# Nanobody substitutions against the G domain of elongation factor Tu

A helical isoleucine, offering both a branched hydrophobic side chain and a backbone open to hydrogen bonding, marked this site on the tr-type G domain of elongation factor Tu from Aliarcobacter butzleri. All structures and binding effects described here were computed, not measured.

Target sequence: KPHVNIGTIGHVDHGKTTLTAAISAVLAVKYGGEMKDYDQIDNAPEERERGITIATSHIEYETAKRHYAHVDCPGHADYVKNMITGAAQMDGAILVIASTDGPMAQTREHILLSKQVGVPYIVVFMNKEDQLDPQDKEEMLELVEMEIRELLSTYDFPGDDTPIIAGSAFQALEEAKAGAVGPWGEKIVALMDAVDEYIPTPE

Starting nanobody: QLQLVESGGGLVQAGGSMRLSCAASGSITDQIMGWHRQAPGKQRELVAAIFAEMTAYDDSVKGRFTISRDNTKNTVYLQMNSLKVEDTAVYYCARMFYVRTRIYYYWGQGTQVTVSS

In silico complex, binder last:
């Protein structure tokens, strides 16, 4: 299978690390990974107690089409340091934005820095859909999506052509821990289908 | 051709403070700028970098050093507090930039910082 390097970017509180774990777990369940092989890959518990990690996480997983090496820099300071120094080289990135908040100052900074260091493609995951008020959910998702597309275009990414998938990394991960790809896990599958299609294989 | 000129180095006692300046001959507004240092017998290492409002620091200097910039003066600064003998090095200003995914540098001439005990 072709090999692709990707990473997660976005605000520290928007669920990058949970999404990384959810992708690994959901794909393991869907494509026949061993039960013990879809264990969560995670930072040390001490680093998570402060709410910001200092180190990067590296995991690997496969879709039906491609093998992925995934770098997650959960902390904003760690992301800035690794991107500025060239340590995190990516063929594309998954931008994580909580639907409850929309883009924030860190979101803008991560997009700007990604452009400056040459990250060529972004796919967006709108996280925490499960936390939206059901009465406002459709309108909030539309507003956040529009804001994201405008922001990406501001920094010379093709905002109107960017795939945006809404879901819940937490709920998808909980489904996968129970051995299932459920409604939330299907959103993770849709995200990775978009990543397979939108981020070209490097040569 | 971009030129970077460092100033402000010299001799300082441990525990002291010093501010380095880097004057650029052109605009630094949209550039990644950094300070690196090279101690005797060691490789040049990143000390601090700045891009827009984002900063990064080597772990050995976090909390003691602060990088800043003044885009109207095309100048980058490194405020160094609580200096230690091991901070002794030649400090270089750099413009850091990417072509494709590789990082490249324009270097200044360097300024010596010597911390005595």
């Amino acid at each position: 299978k072709p090999h692709v390097n990707i990473g997660t970017i976005g605000h520290v509180d928007h669920g990058k690390t949970t999404l990384t774990a959810a992708i690994s777990a959901v794909l393991a369940v869907k494509y026949g990974g061993e039960m013990k092989d879809y264990d969560q890959i995670d930072n040390a518990p001490e680093e998570r107690e402060r709410g910001i990690t200092i180190a990067t996480s590296h995991i690997e997983y496969e879709t039906a089409k491609r093998h992925y090496a995934h770098v997650d820099c959960p902390g904003h300071a760690d992301y800035v340091k690794n991107m500025i120094t060239g340590a995190a080289q990516m063929d594309g990135a998954i931008l994580v934005i909580a639907s409850t908040d929309g883009p924030m100052a860190q979101t803008r900074e991560h997009i700007l820095l990604s452009k400056q260091v040459g990250v060529p493609y972004i796919v967006v995951f709108m996280n925490k859909e499960d936390q939206l008020d059901p009465q406002d959910k459709e309108e909030m998702l539309e507003l956040v999506e529009m804001e994201i597309r405008e922001l990406l275009s501001t920094y010379d990414f093709p905002g109107d052509d960017t795939p945006i998938i809404a879901g819940s990394a937490f709920q998808a991960l909980e489904e996968a821990k129970a051995g299932a790809v459920g409604p939330w896990g299907e959103k993770i599958v849709a995200l990775m289908d978009a990543v397979d299609e939108y981020i070209p294989t490097p040569e | 051709q971009l030129q970077l000129v460092e100033s402000g180095g010299g001799l300082v006692q441990a525990g002291g403070s010093m501010r380095l300046s880097c004057a650029a001959s052109g605009s630094i507004t949209d550039q990644i700028m950094g300070w690196h240092r090279q101690a005797p017998g060691k490789q040049r290492e990143l000390v601090a970098a700045i891009f827009a409002e984002m900063t990064a620091y080597d772990d050995s200097v976090k909390g003691r050093f602060t990088i800043s910039r003044d885009n109207t003066k095309n100048t980058v600064y490194l405020q160094m507090n609580s200096l230690k003998v091991e901070d002794t090095a030649v400090y270089y200003c750099a413009r850091m930039f990417y072509v494709r995914t590789r990082i490249y540098y324009y270097w200044g001439q360097g300024t010596q910082v010597t911390v005595s005990s």

Numbering is sequential along each chain, not by an antibody scheme. In the starting model, that isoleucine, target I84, met binder A49 and Y98, while binder F51 and M54 covered a patch around target L113 and binder D59 formed a salt bridge with target K81. Each variant made one substitution in the template, meaning the best design up to that point.

## F51M

Binder F51, in CDR2, rested against target L112, L113 and Q116. The binder with F51M was predicted to roughly match the template, which was kept. The variant could not be placed reliably, so whether methionine covered the same hydrophobic patch remained unknown.

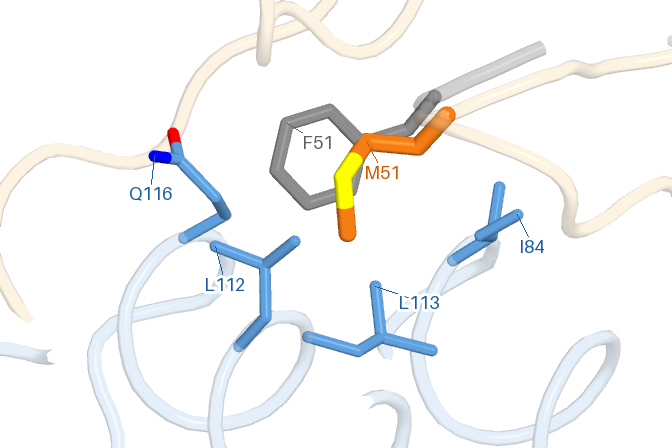
F51M beside target I84, L112, L113 and Q116, with the old side chain gray, the new one orange and target residues blue. These views use one predicted model apiece and draw its polar contacts as dashes; the text follows the consensus of the predictions, so the two can differ.

## F51Y

F51Y added a hydroxyl to the same ring, next to target L112, L113 and Q116. With it, the predictions suggested, the binder might well bind less avidly, and F51 stayed. No dependable pose emerged, but a polar hydroxyl may suit a leucine surface less than either phenylalanine or methionine does.

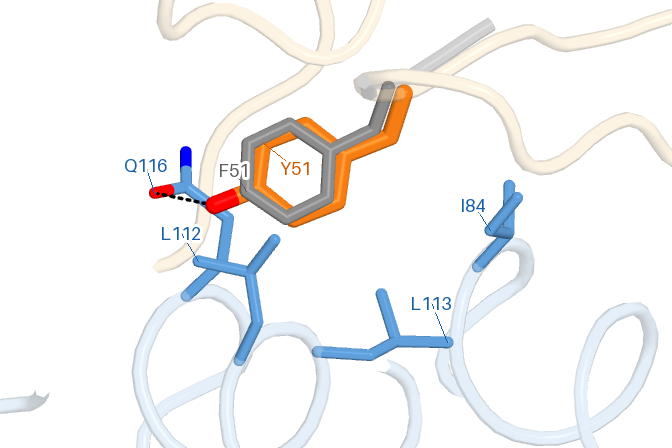
F51Y with target I84, L112, L113 and Q116.

## A49V

A49V enlarged a small CDR2 side chain that touched target I84. Predicted binding remained comparable, and alanine was retained. The modelled complex was too uncertain to show how the extra methyl groups were accommodated.

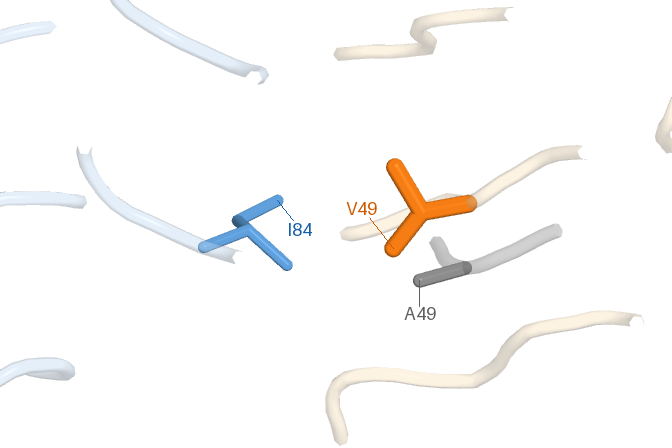
A49V next to target I84.

## Y98H

Binder Y98, in CDR3, hydrogen-bonded to the backbone of target M83, I84 and G86 and lay against G86 and V117. The modelled interaction benefited from Y98H, and this variant became the template.

Histidine kept the bond to the target's I84 backbone and made contact with I84 and V117. Elsewhere, binder Y57 gained a backbone hydrogen bond to target K81, and binder I103 reached target T85. The smaller ring may have let the neighboring loops settle closer while still supplying a hydrogen-bond donor.

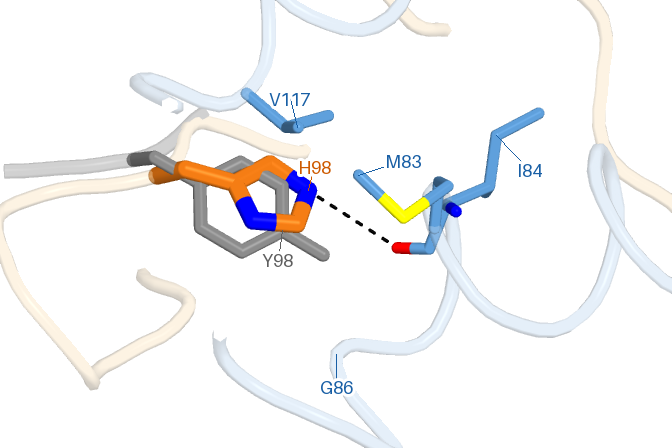
Y98H with target M83, I84, G86 and V117, the previous binder overlaid on the new pose.

## M96F

M96F put an aromatic ring at a CDR3 position where methionine only grazed target I84. The resulting binder was about level with the template in predicted binding and was not carried forward. Phenylalanine made fuller contact with I84, but binder K62 came close to target K81. Repulsion between those lysines may have offset the added packing.

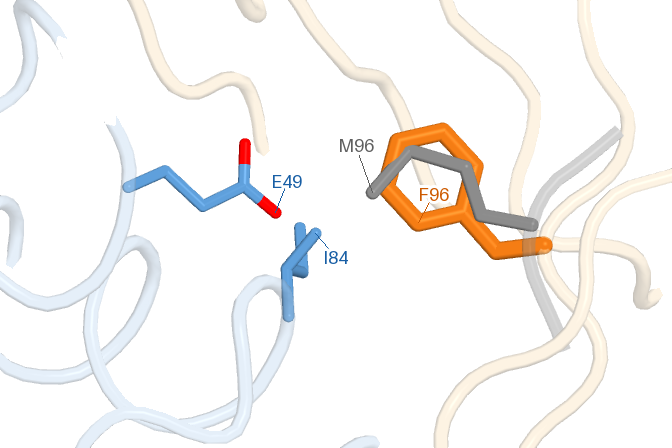
M96F with target E49 and I84.

## I103P

Binder I103, also in CDR3, leaned on target T85. With I103P, the binder was expected to bind far more avidly, and it became the template.

Proline contacted both T85 and G86 of the target, and the binder's framework residue D59 picked up target G51 and I52. Because its ring restricts the backbone, proline plausibly held CDR3 in a shape that fitted the end of this target helix.

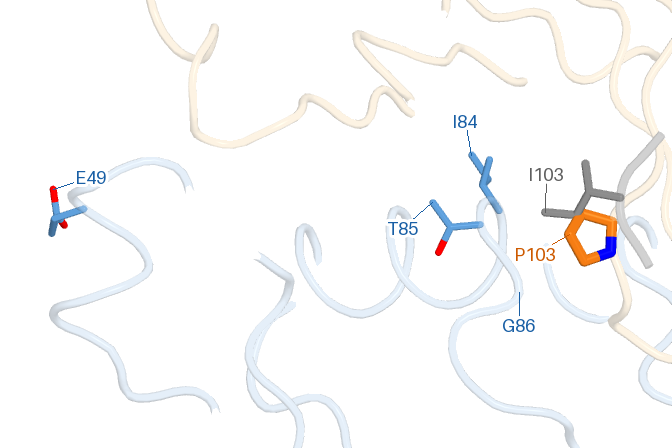
I103P with target E49, I84, T85 and G86.

## H98I

H98I replaced the histidine that hydrogen-bonded to the target's I84 backbone and touched I84 and V117. Computed binding deteriorated sharply, so H98 stayed.

Isoleucine sat against target I84, T85 and V117, but its side chain could not donate a hydrogen bond. Binder M96 also lost target I84, and framework contacts with target G51 and I52 shifted from D59 to E45 and L46. Hydrophobic contact apparently could not make up for leaving the target backbone without its partner.

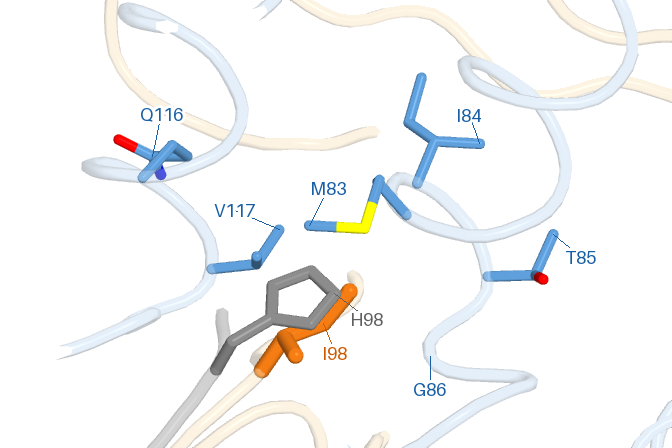
H98I among target M83, I84, T85, G86, Q116 and V117.

## P103H

P103H exchanged the proline lying against target T85 and G86 for a larger, polar residue. The predicted interaction suffered badly, and proline was kept. There was no trustworthy pose to interpret, although the result was consistent with the loop depending on proline's compact shape and rigidity.

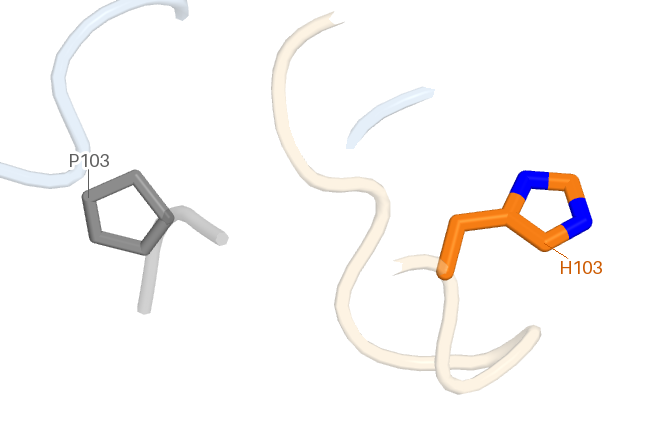
P103H, with the previous binder superimposed on the new pose.

## I32Q

Binder I32, in CDR1, spanned target I84 and Q116. The binder with I32Q was predicted to underperform the template by a wide margin and was set aside.

Glutamine retained I84 but lost Q116, and binder D30 lost its backbone hydrogen bond to that same target residue. Binder E53 also ended up near the like-charged target E109. The branched, nonpolar isoleucine probably helped seat CDR1 in a way that a flexible amide could not.

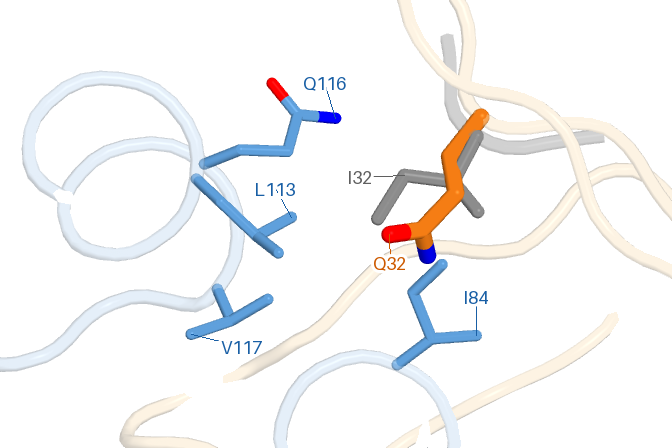
I32Q with target I84, L113, Q116 and V117.

## M54H

Binder M54, in CDR2, nestled among target H76, V80, E109 and L113. With M54H, the modelled binder seemed likely to bind far less avidly, and methionine remained.

Of those partners, histidine kept only E109. Binder I32 came away from target I84, and binder E53 again approached target E109. A rigid, polar ring seemed unable to follow this largely hydrophobic surface as methionine's flexible chain had.

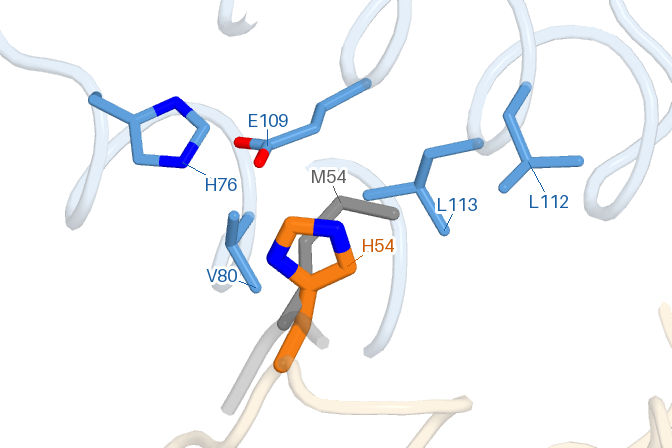
M54H with target H76, V80, E109, L112 and L113.

## R100M

R100M removed the charge from a CDR3 residue that touched target P120. Predicted binding declined, and the template kept arginine. Methionine still met P120, while binder M54 gained target L112 and binder D59 traded target G51 and I52 for T53. These contacts did not explain the loss.

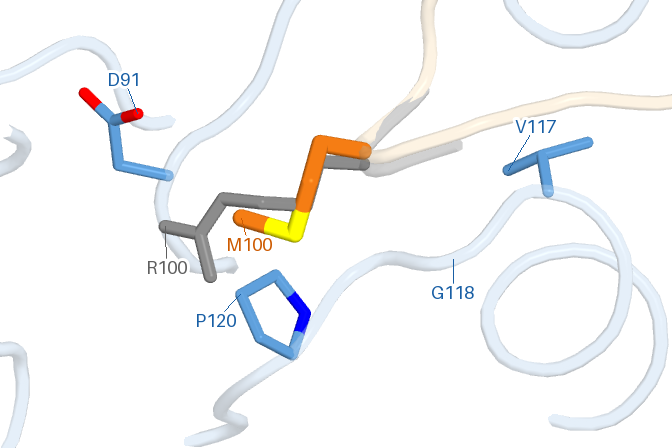
R100M with target D91, V117, G118 and P120.

## M96I

M96I introduced a branched side chain where the template's methionine by now rested on target I84. The computed interaction benefited, and the substitution was carried forward.

Isoleucine contacted the same target residue, while binder D59 lost target G51 and I52, so the contacts alone did not account for the gain. Being less flexible than methionine and smaller than phenylalanine, isoleucine may have fitted I84 at a lower conformational cost.

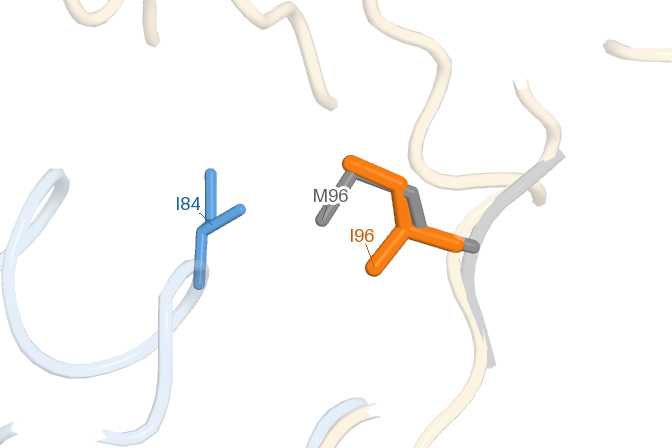
M96I next to target I84.

## T101E

Binder T101, in CDR3, lay along target Q89, M90 and V119, hydrogen-bonded to the M90 backbone and paired its own backbone with that of V117. The binder with T101E fell short of the template in predicted binding, so threonine stayed.

Glutamate preserved those interactions and added packing against target V117 and G118, but binder R100 lost target P120. Partly burying a charge, or displacing the neighboring arginine, may have cost more than the extra contact returned.

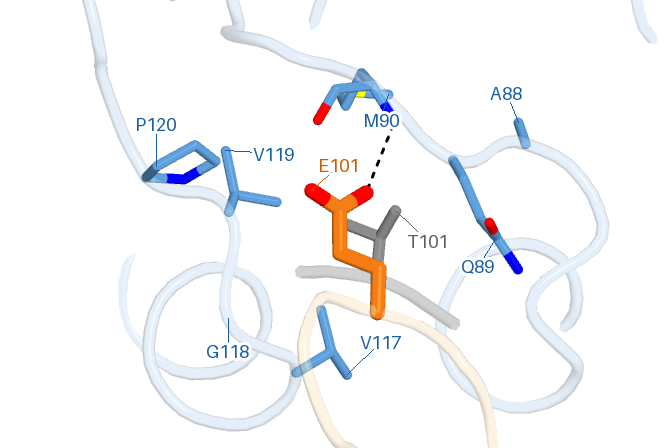
T101E among target A88, Q89, M90, V117, G118, V119 and P120.

## H98W

In the current template, binder H98 hydrogen-bonded to the backbone of target M83 and I84 and pressed against I84 and V117. With H98W, the binder was expected to bind much less avidly, and histidine was retained. The variant's placement was unresolved. Tryptophan can donate a hydrogen bond, so bulk was the likelier problem, in keeping with histidine's advantage over tyrosine.

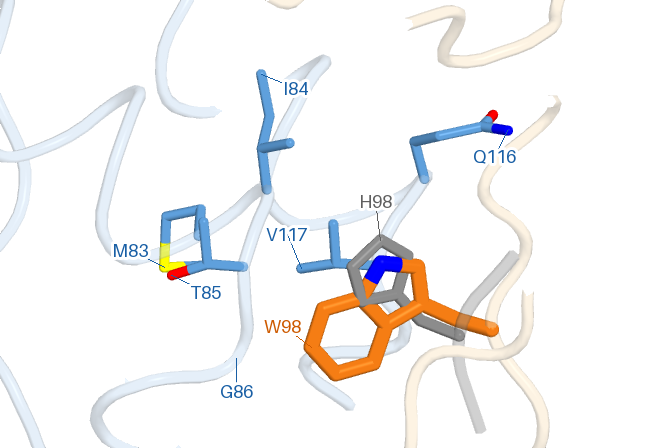
H98W among target M83, I84, T85, G86, Q116 and V117.

## M96I, Y98H and I103P together

The best design overall carried M96I, Y98H and I103P, all in CDR3. It was predicted to bind far better than the starting nanobody, and its interface was modelled with confidence.

Final sequence: QLQLVESGGGLVQAGGSMRLSCAASGSITDQIMGWHRQAPGKQRELVAAIFAEMTAYDDSVKGRFTISRDNTKNTVYLQMNSLKVEDTAVYYCARIFHVRTRPYYYWGQGTQVTVSS

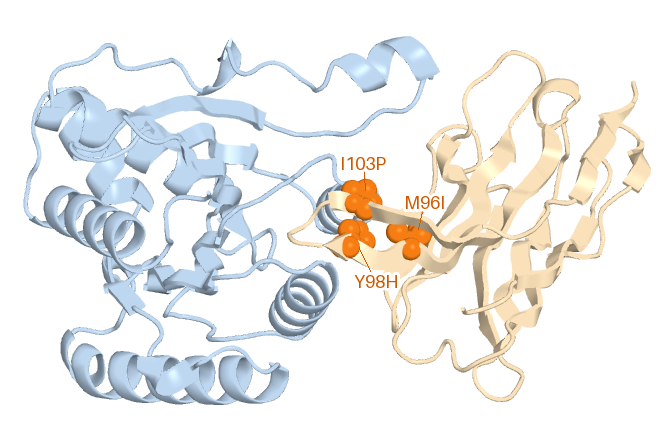
The whole final complex, with the target pale blue, the binder pale orange and the side chains of M96I, Y98H and I103P as orange spheres.

The predictions favored a binder that surrounded target I84 with compact nonpolar side chains at positions 32, 49 and 96, plus a modestly sized hydrogen-bond donor, histidine, at 98. They also favored proline at binder position 103 against target T85 and G86, and hydrophobic residues at 51 and 54 over target L112 and L113. Along the target loops bearing M90 and P120, binder R100 and T101 were each preferred to the one alternative tried. Polar links from binder D30 to target Q116, and from binder Y57 and D59 to target K81, completed the interface but were never varied.

The choices to avoid, by these predictions, were more polar side chains at binder positions 32, 51 and 54, a bulky or purely aliphatic residue at 98, methionine at 100, glutamate at 101 and histidine at 103.